Editing a nanobody against a bacterial antitoxin

The target is a bacterial antitoxin: MNERITIDANICHGKPVIKGTRVLVANILSALGSGDSIEEILNDYPNITREDIFAAIKFGGQLSRFEELPYEEKVL

The starting binder is a nanobody, numbered sequentially like the target: QVQLVESGGGLVQPGGSLRLSCAASGFTFRYHAMNWVRQPPGKGLEWVSGIEAFLGDTVYADSVEGRFTIIRDNDKKMVYLQMTSLKTEDTAVYYCAKDNGFSSSDSLEALDHEGQGTQVTVSS

In silico complex, binder last:
Amino acid sequence: MNERITIDANICHGKPVIKGTRVLVANILSALGSGDSIEEILNDYPNITREDIFAAIKFGGQLSRFEELPYEEKVL
Amino acid sequence: QVQLVESGGGLVQPGGSLRLSCAASGFTFRYHAMNWVRQPPGKGLEWVSGIEAFLGDTVYADSVEGRFTIIRDNDKKMVYLQMTSLKTEDTAVYYCAKDNGFSSSDSLEALDHEGQGTQVTVSS
Repeated sequence: MNERITIDANICHGKPVIKGTRVLVANILSALGSGDSIEEILNDYPNITREDIFAAIKFGGQLSRFEELPYEEKVL
Repeated sequence: QVQLVESGGGLVQPGGSLRLSCAASGFTFRYHAMNWVRQPPGKGLEWVSGIEAFLGDTVYADSVEGRFTIIRDNDKKMVYLQMTSLKTEDTAVYYCAKDNGFSSSDSLEALDHEGQGTQVTVSS
């Protein structure tokens, strides 16, 4: 499902990150929520892609449903 | 381009306090986690503390938890380390570091430290 997002206890204390990076999903969503553009985020996180930002948004959308998700790790 | 300038170090007795400062420039400060690392005499770098971007969660190495407080000020682009109850084993050069975001490990490789550091010496 979220092949672009990793939850690993050894990376950022188990917080969701973009796979292969230490860029937090929470930081992407916080930047968007404060009105930043995708281009501004990509300028400051040059190691992620536009598709990664959409994956972060999709991840947040899935969490907001409060339903069991088909993901490798428990998500709440 | 990225510049991190540490200050506030000095000589202090065991049990004393110091506040370290780090002035940051050359990047969008609010987007990046900031950390303190230290290098004790004759040893490698040791991670001390970190503070996340945006939501501001803090974490500490076991050896300093309860004694040190990391603080960020996004308006001034400053990171501080308030140190109390200092011990001789806290003697080190202290560097502030930006999380580079490129590594998937929790190792020190994920941290860019660009400054000269500030010396803290805890000695009677």

All structures and binding outcomes here are computed predictions, not laboratory measurements.

Are the binder edits Y31E and L55I likely to hurt the interaction? Yes, predicted binding falls sharply, so the starting design stays. In the binder's first binding loop, CDR1, Y31 rests against target A31, D36, I41, D44 and Y45, hydrogen-bonding to D36 and, through its backbone, to Y45. Binder L55, in CDR2, only grazes the target. The variant has no reliable modelled position; losing the tyrosine ring and putting an acid beside the target's aspartates are plausible causes.

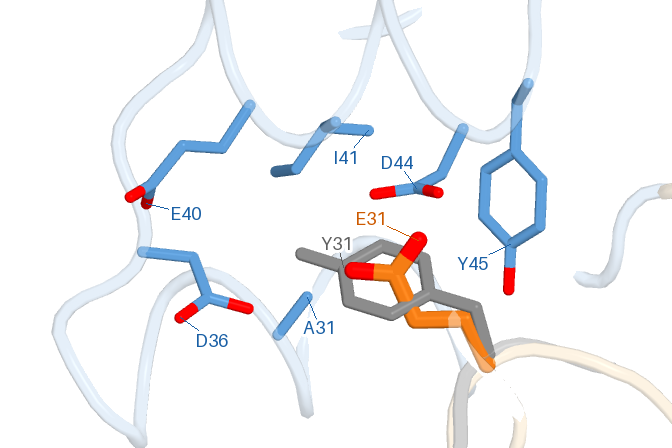
Y31E overlaid on the earlier pose, with the old side chain gray, the new one orange, and target A31, D36, I41, D44 and Y45 blue. These views use one predicted model apiece and draw its polar contacts as dashes; the text counts only contacts that most of the models share.

With T28N, Y31T and S104T, would the binder hold on more firmly? No, the predicted hold is weaker, and the edits are dropped. Binder N28 still bonds to target D44, but the small T31 no longer reaches target A31, D36 or I41. In the binder's CDR3, S105 and D106, just beyond T104, lose hydrogen bonds to target R22 and C12 respectively. Losses in either loop could matter.

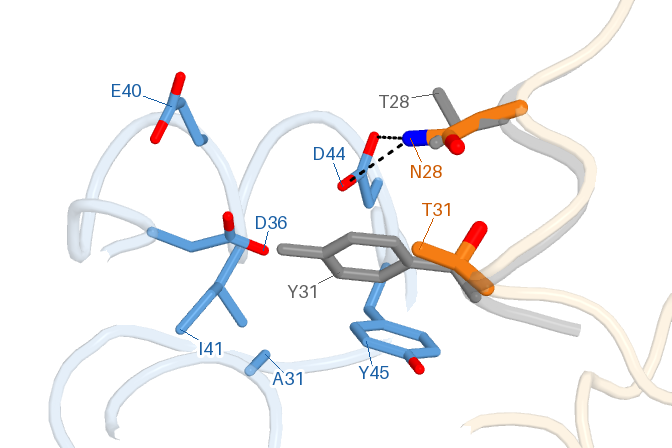
Y31T and T28N with target A31, D36, I41, D44 and Y45.

Do Y31K, H32Y and D57Y make this a weaker binder? Yes, it is predicted to be far weaker and is set aside. The edits replace the binder's Y31 ring, its H32 against target Y45, and its CDR2 acid D57, which forms a salt bridge with target K15. No dependable complex emerges to show which loss matters most.

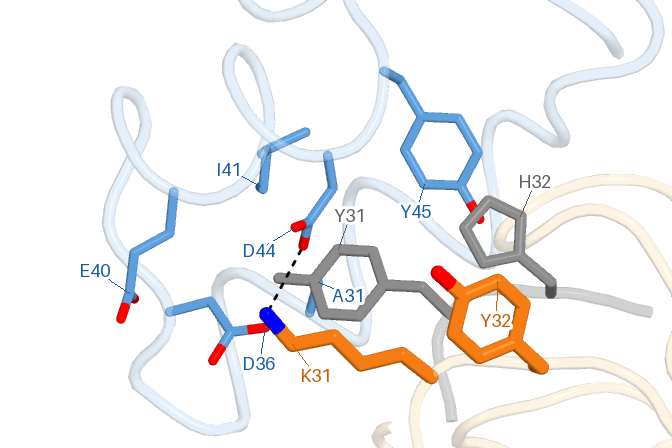
Y31K and H32Y with target D36, D44 and Y45.

What is the expected outcome of E52Y, G101S and S103H? Probably diminished binding, so none is kept. In CDR2, binder Y52 adds contact with target K15 and a hydrogen bond to target H13. In CDR3, however, S101 loses the backbone hydrogen bonds that glycine makes to target R22 and N47. Glycine allows backbone shapes that other residues resist, which this loop may need.

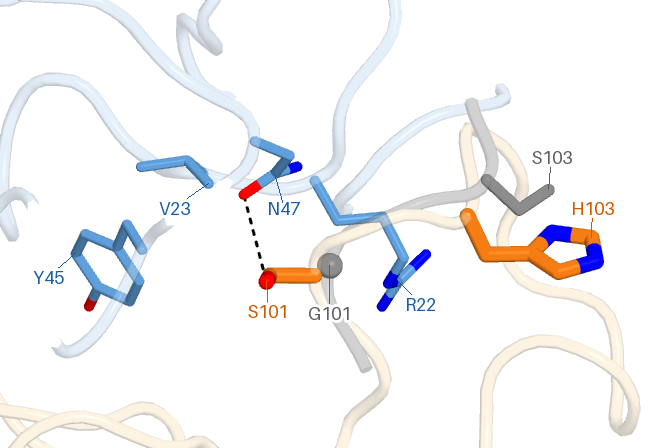
G101S and S103H with target R22, V23, Y45 and N47.

Is pairing Y31K with F102Y likely to hurt the interaction? Yes, it is predicted to hurt, and the starting design stands. Beforehand, binder F102 lies against target N47 and binder Y31 against target A31 and I41; afterwards, the binder's placement is uncertain. A flexible lysine may be a poor substitute for a broad, flat ring.

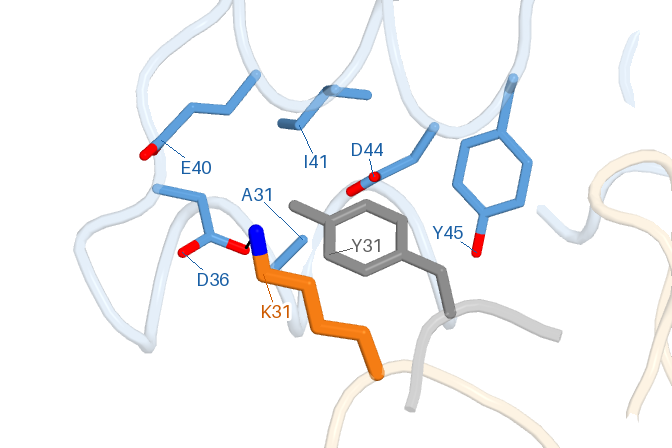
Y31K with target A31, D36, I41, D44 and Y45.

If it carried E52D and G101V, would the binder grip more firmly? No, far less firmly by prediction, so both are discarded. Binder E52, which touches target L24, is shortened, while binder G101 gains a branched side chain where its backbone meets target R22. Crowding there is plausible, but the new contacts cannot be established.

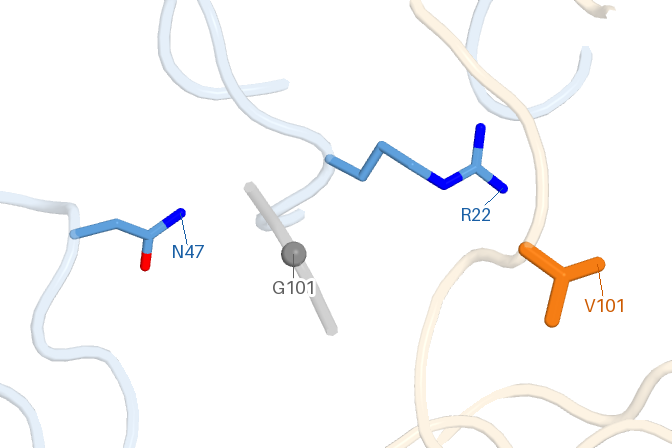
G101V overlaid on the earlier pose, with target R22 and N47.

Do F102Y and S103G weaken the binder? No, it is predicted to be stronger, and both CDR3 edits enter the best design so far. Binder Y102 leans on target N47 as phenylalanine does, and binder G103, like serine, only brushes target R22. These contacts do not explain the gain, though glycine might help the loop settle.

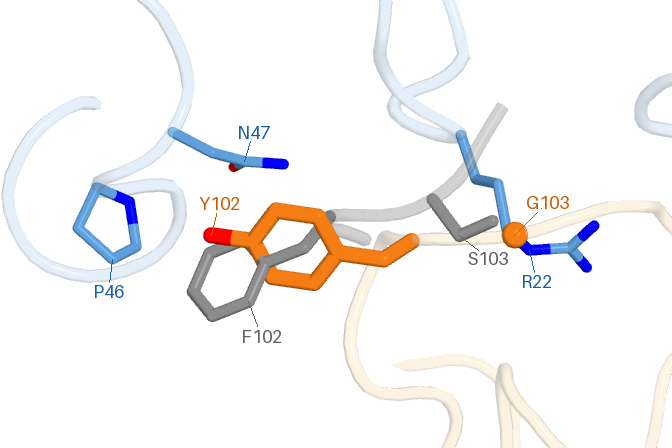
F102Y and S103G with target R22, P46 and N47.

What should be expected from adding E52D and S105E? Greatly diminished predicted binding, so neither is retained. Binder D52 trades contact with target L24 for a salt bridge to target K15, while binder E105 keeps serine's backbone bond to target R22. Uncovering the leucine may cost something, but the contacts hardly account for so large a drop.

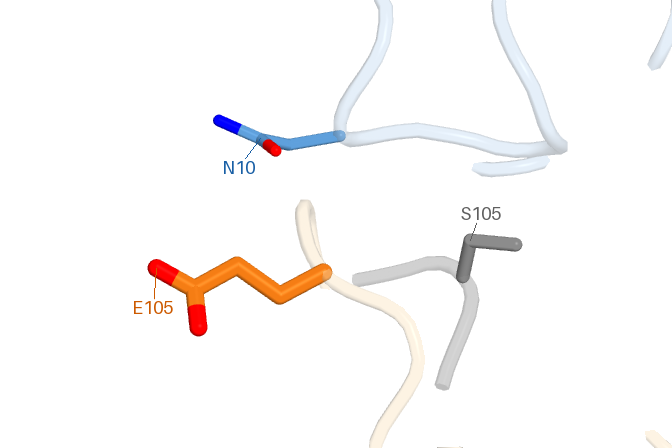
S105E near target N10, with the old binder overlaid on the new pose.

Are H32F and E52Y likely to harm the interaction? No, they are predicted to help, and both join the best design so far. Binder F32 covers target D44 as well as Y45. Where glutamate meets only target L24, binder Y52 also lies against target C12 and K15 and hydrogen-bonds to H13 and the C12 backbone. Binder D57 now packs against target K15 too. Tyrosine's ring and hydroxyl seem suited to this target loop, which suggests that the earlier design with E52Y suffers from its other edits.

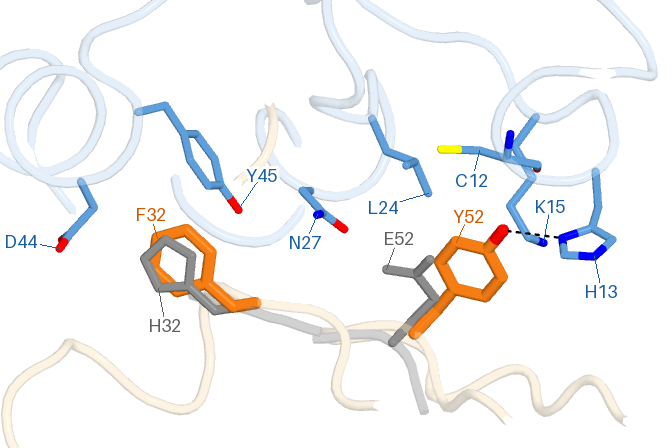
E52Y and H32F with target C12, H13, K15, L24, D44 and Y45.

With F32R and Y102F, would the hold be firmer? No, it is modelled as less firm than in the best design so far, which stays. Binder R32 keeps contact with target Y45 but exchanges packing against target D44 for a hydrogen bond to its backbone. Binder F102 still meets target N47. Either the lost ring at binder position 32 or the lost hydroxyl at 102 could be responsible.

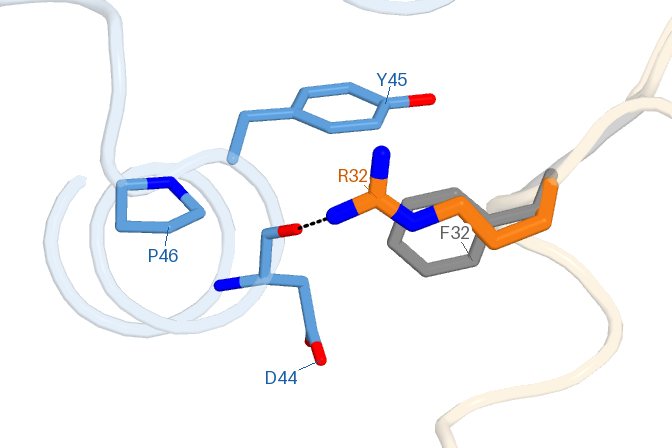
F32R with target D44, Y45 and P46.

Do Y31R and G103S give a weaker binder? Yes, a much weaker one in the prediction, and it is dropped. Binder R31 forms salt bridges with target D36, E40 and D44 but gives up tyrosine's contacts with target A31 and I41. Hydrogen bonds from binder Y52 to target H13 and from binder G101 to target R22 also vanish. Matching the patch's charge apparently cannot replace fitting its shape.

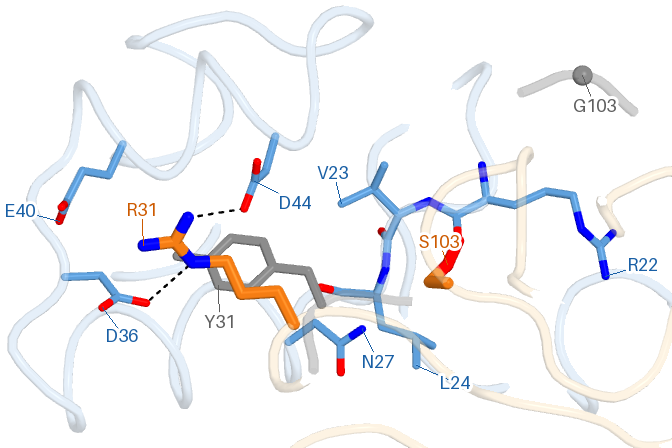
Y31R and G103S with target R22, D36, E40 and D44.

What is the likely result of T28H, S104W and S105L? Predicted binding is much diminished, so all are rejected. Binder H28 preserves threonine's contacts with target D44, and binder L105 just skims target H13. Binder position 104, previously free, now presses a tryptophan against target I11 and R22, while the backbone bond between binder G101 and target R22 disappears. The added bulk may displace CDR3.

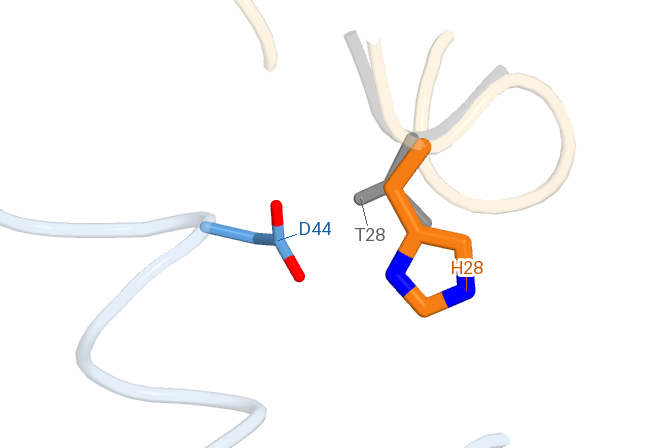
T28H with target D44.

Would Y52I and Y102H hurt the interaction? Yes, severely according to the prediction, so both tyrosines stay. Binder I52 hardly reaches target L24 and loses target C12, H13 and K15, presumably for lack of tyrosine's length and hydroxyl. Binder H102 leaves target N47 and makes a backbone bond to target R22. Binder D57 and A110 also lose their packing against target K15 and R22 respectively.

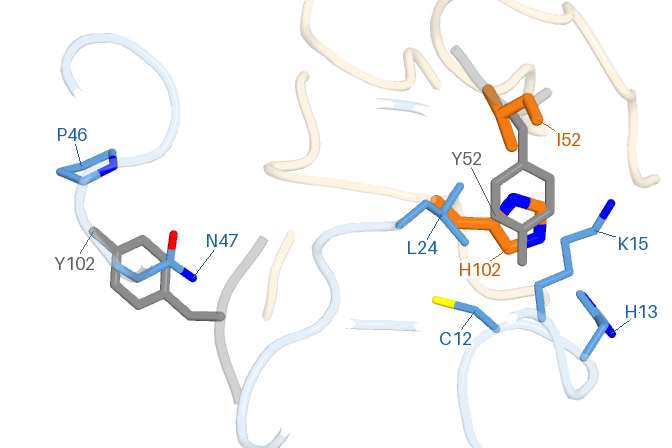
Y52I and Y102H with target C12, H13, K15, L24 and N47.

Given Y31K and F32H, would the binder cling more tightly? No, it is expected to bind far less tightly, and neither edit survives. Together, binder Y31 and F32 cover target D44 and Y45 at the end of a helix. Lysine and the smaller, more polar histidine probably cover that surface poorly, although the variant cannot be placed with confidence.

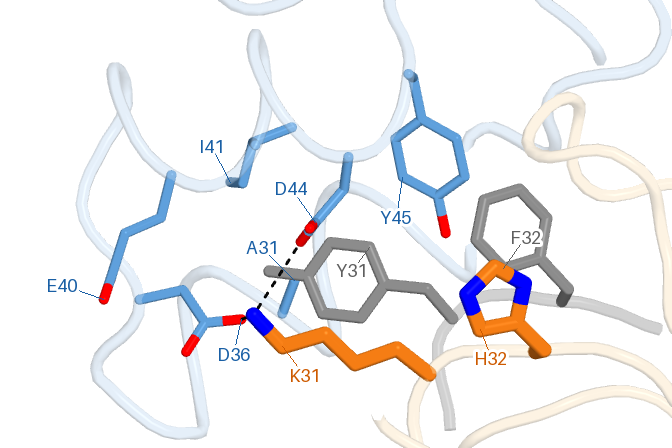
Y31K and F32H with target D36, I41, D44 and Y45.

Is the binder weaker with F32H and F54Y? Yes, far weaker as computed, so both phenylalanines remain. Binder F54, in CDR2, sits against N27, S30 and A31 on a target helix, where an added hydroxyl might not fit. Histidine could equally disturb binder F32's packing against target D44 and Y45. With no trustworthy arrangement for the variant, both ideas remain conjecture.

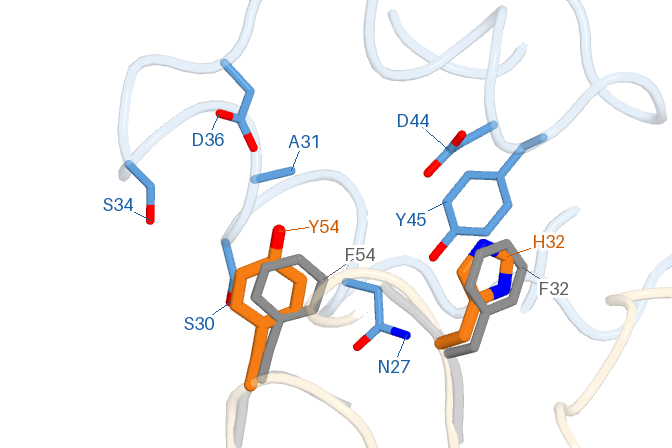
F54Y and F32H with target N27, S30, A31, D44 and Y45.

What outcome is expected from Y31K, T58K and S104A? Predicted binding drops steeply, and the best design so far is unchanged. Binder T58 and S104 have no lasting contact with the target, so suspicion falls on losing the closely packed Y31. The edits are not separated, however, and the variant finds no convincing position.

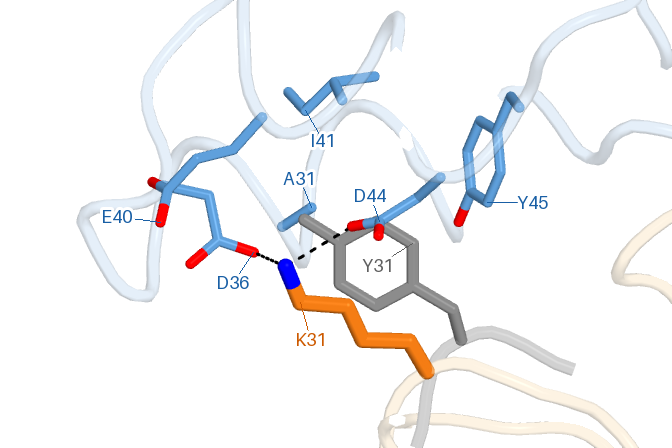
Y31K with target A31, D36, E40, I41, D44 and Y45.

Are G56E, V59Y and S105D likely to damage the interaction? No, they are predicted to improve it, and all are carried forward. Just past CDR2, binder Y59 spans target H13 and K15, where valine reaches only H13, and binder Y52 gains packing against H13 too. Binder D105 makes a backbone bond to target R22 that serine by now lacks, while binder E56 makes no steady contact. Fuller aromatic coverage of the target loop may contribute, though no edit can be credited alone.

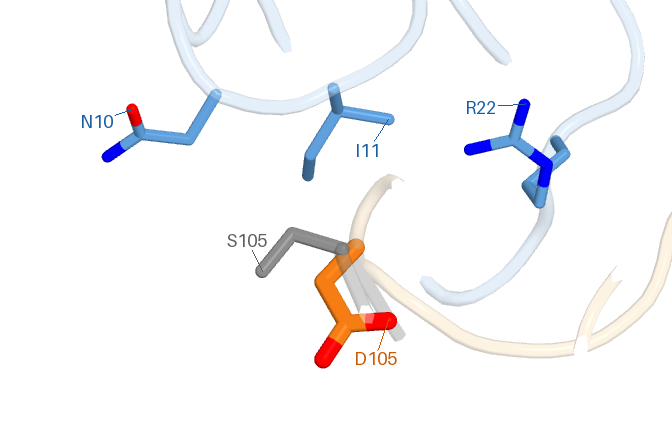
S105D with target N10, I11 and R22.

Would A53L and G103K give a firmer hold? No, the modelled hold is far looser, and both are dropped. In CDR2, binder L53 packs against target N27, which alanine only grazes, but neighbouring F54 loses target N27 and S30. Binder T28 also loses packing against target D44, and binder K103 scarcely touches the target. Leucine may push the ring off its helix, a cost that a new backbone bond from binder Y31 to target N27 apparently does not repay.

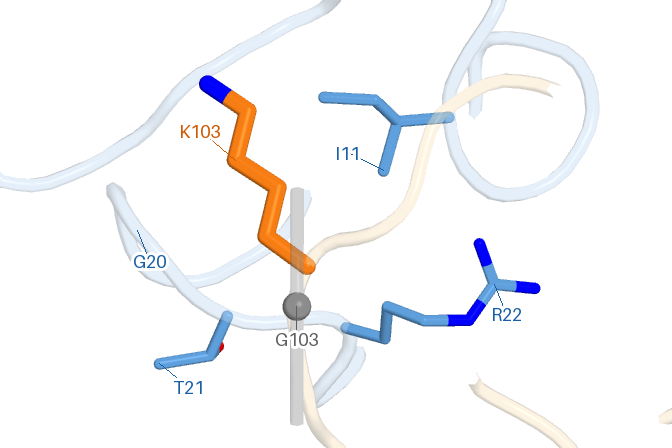
G103K with target I11, G20, T21 and R22.

Do Y31K, L55G and G103S leave the binder weaker? Yes, much weaker by prediction, so none is adopted. Binder K31 forms salt bridges with target D36 and D44 but, like arginine, misses target A31 and I41. Binder G55 sits clear of the target. Binder S103 gains a backbone bond to target R22, while binder T28 and A110 lose their packing. Again, charge pairing seems a poor exchange for the tyrosine ring.

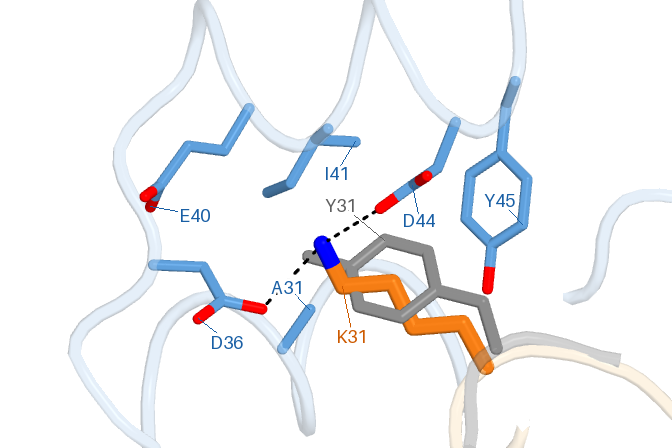
Y31K with target A31, D36, I41, D44 and Y45.

The best design overall carries H32F, E52Y, G56E, V59Y, F102Y, S103G and S105D. Its interface is modelled with confidence, and it is predicted to bind far better than the starting design.

Its sequence is: QVQLVESGGGLVQPGGSLRLSCAASGFTFRYFAMNWVRQPPGKGLEWVSGIYAFLEDTYYADSVEGRFTIIRDNDKKMVYLQMTSLKTEDTAVYYCAKDNGYGSDDSLEALDHEGQGTQVTVSS

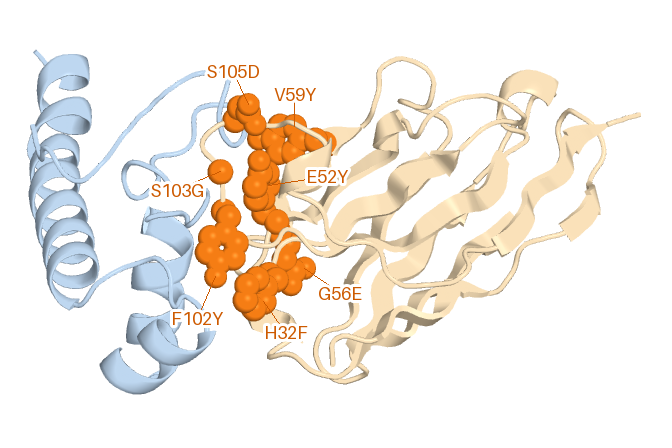
The whole final complex, with the target pale blue, the binder pale orange and the side chains that differ from the start as orange spheres.

Against this target, the predictions favor aromatic packing supported by hydrogen bonds and salt bridges. Binder position 31 appears to need tyrosine for the target patch of A31, D36, I41, D44 and Y45, with phenylalanine beside it at 32. Binder T28 and R30 flank it, engaging target D44 and D36 respectively, and binder F54 covers the target helix from N27 to A31. Around target H13 and K15, the favored binder residues are tyrosines at 52 and 59 and an acid at 57. Target R22 pairs with the binder acids D99 and D106 and the backbones of binder G101 and D105, while binder Y102 rests on target N47.

The predictions disfavor designs that replace binder Y31, even with a complementary charge, or that put aspartate or isoleucine at binder position 52, histidine or arginine at 32, or extra bulk at 53, 101 or 103. Because the edits come in groups, these preferences are inferences, but they point the same way: a new contact is rarely worth disturbing an established ring or backbone hydrogen bond.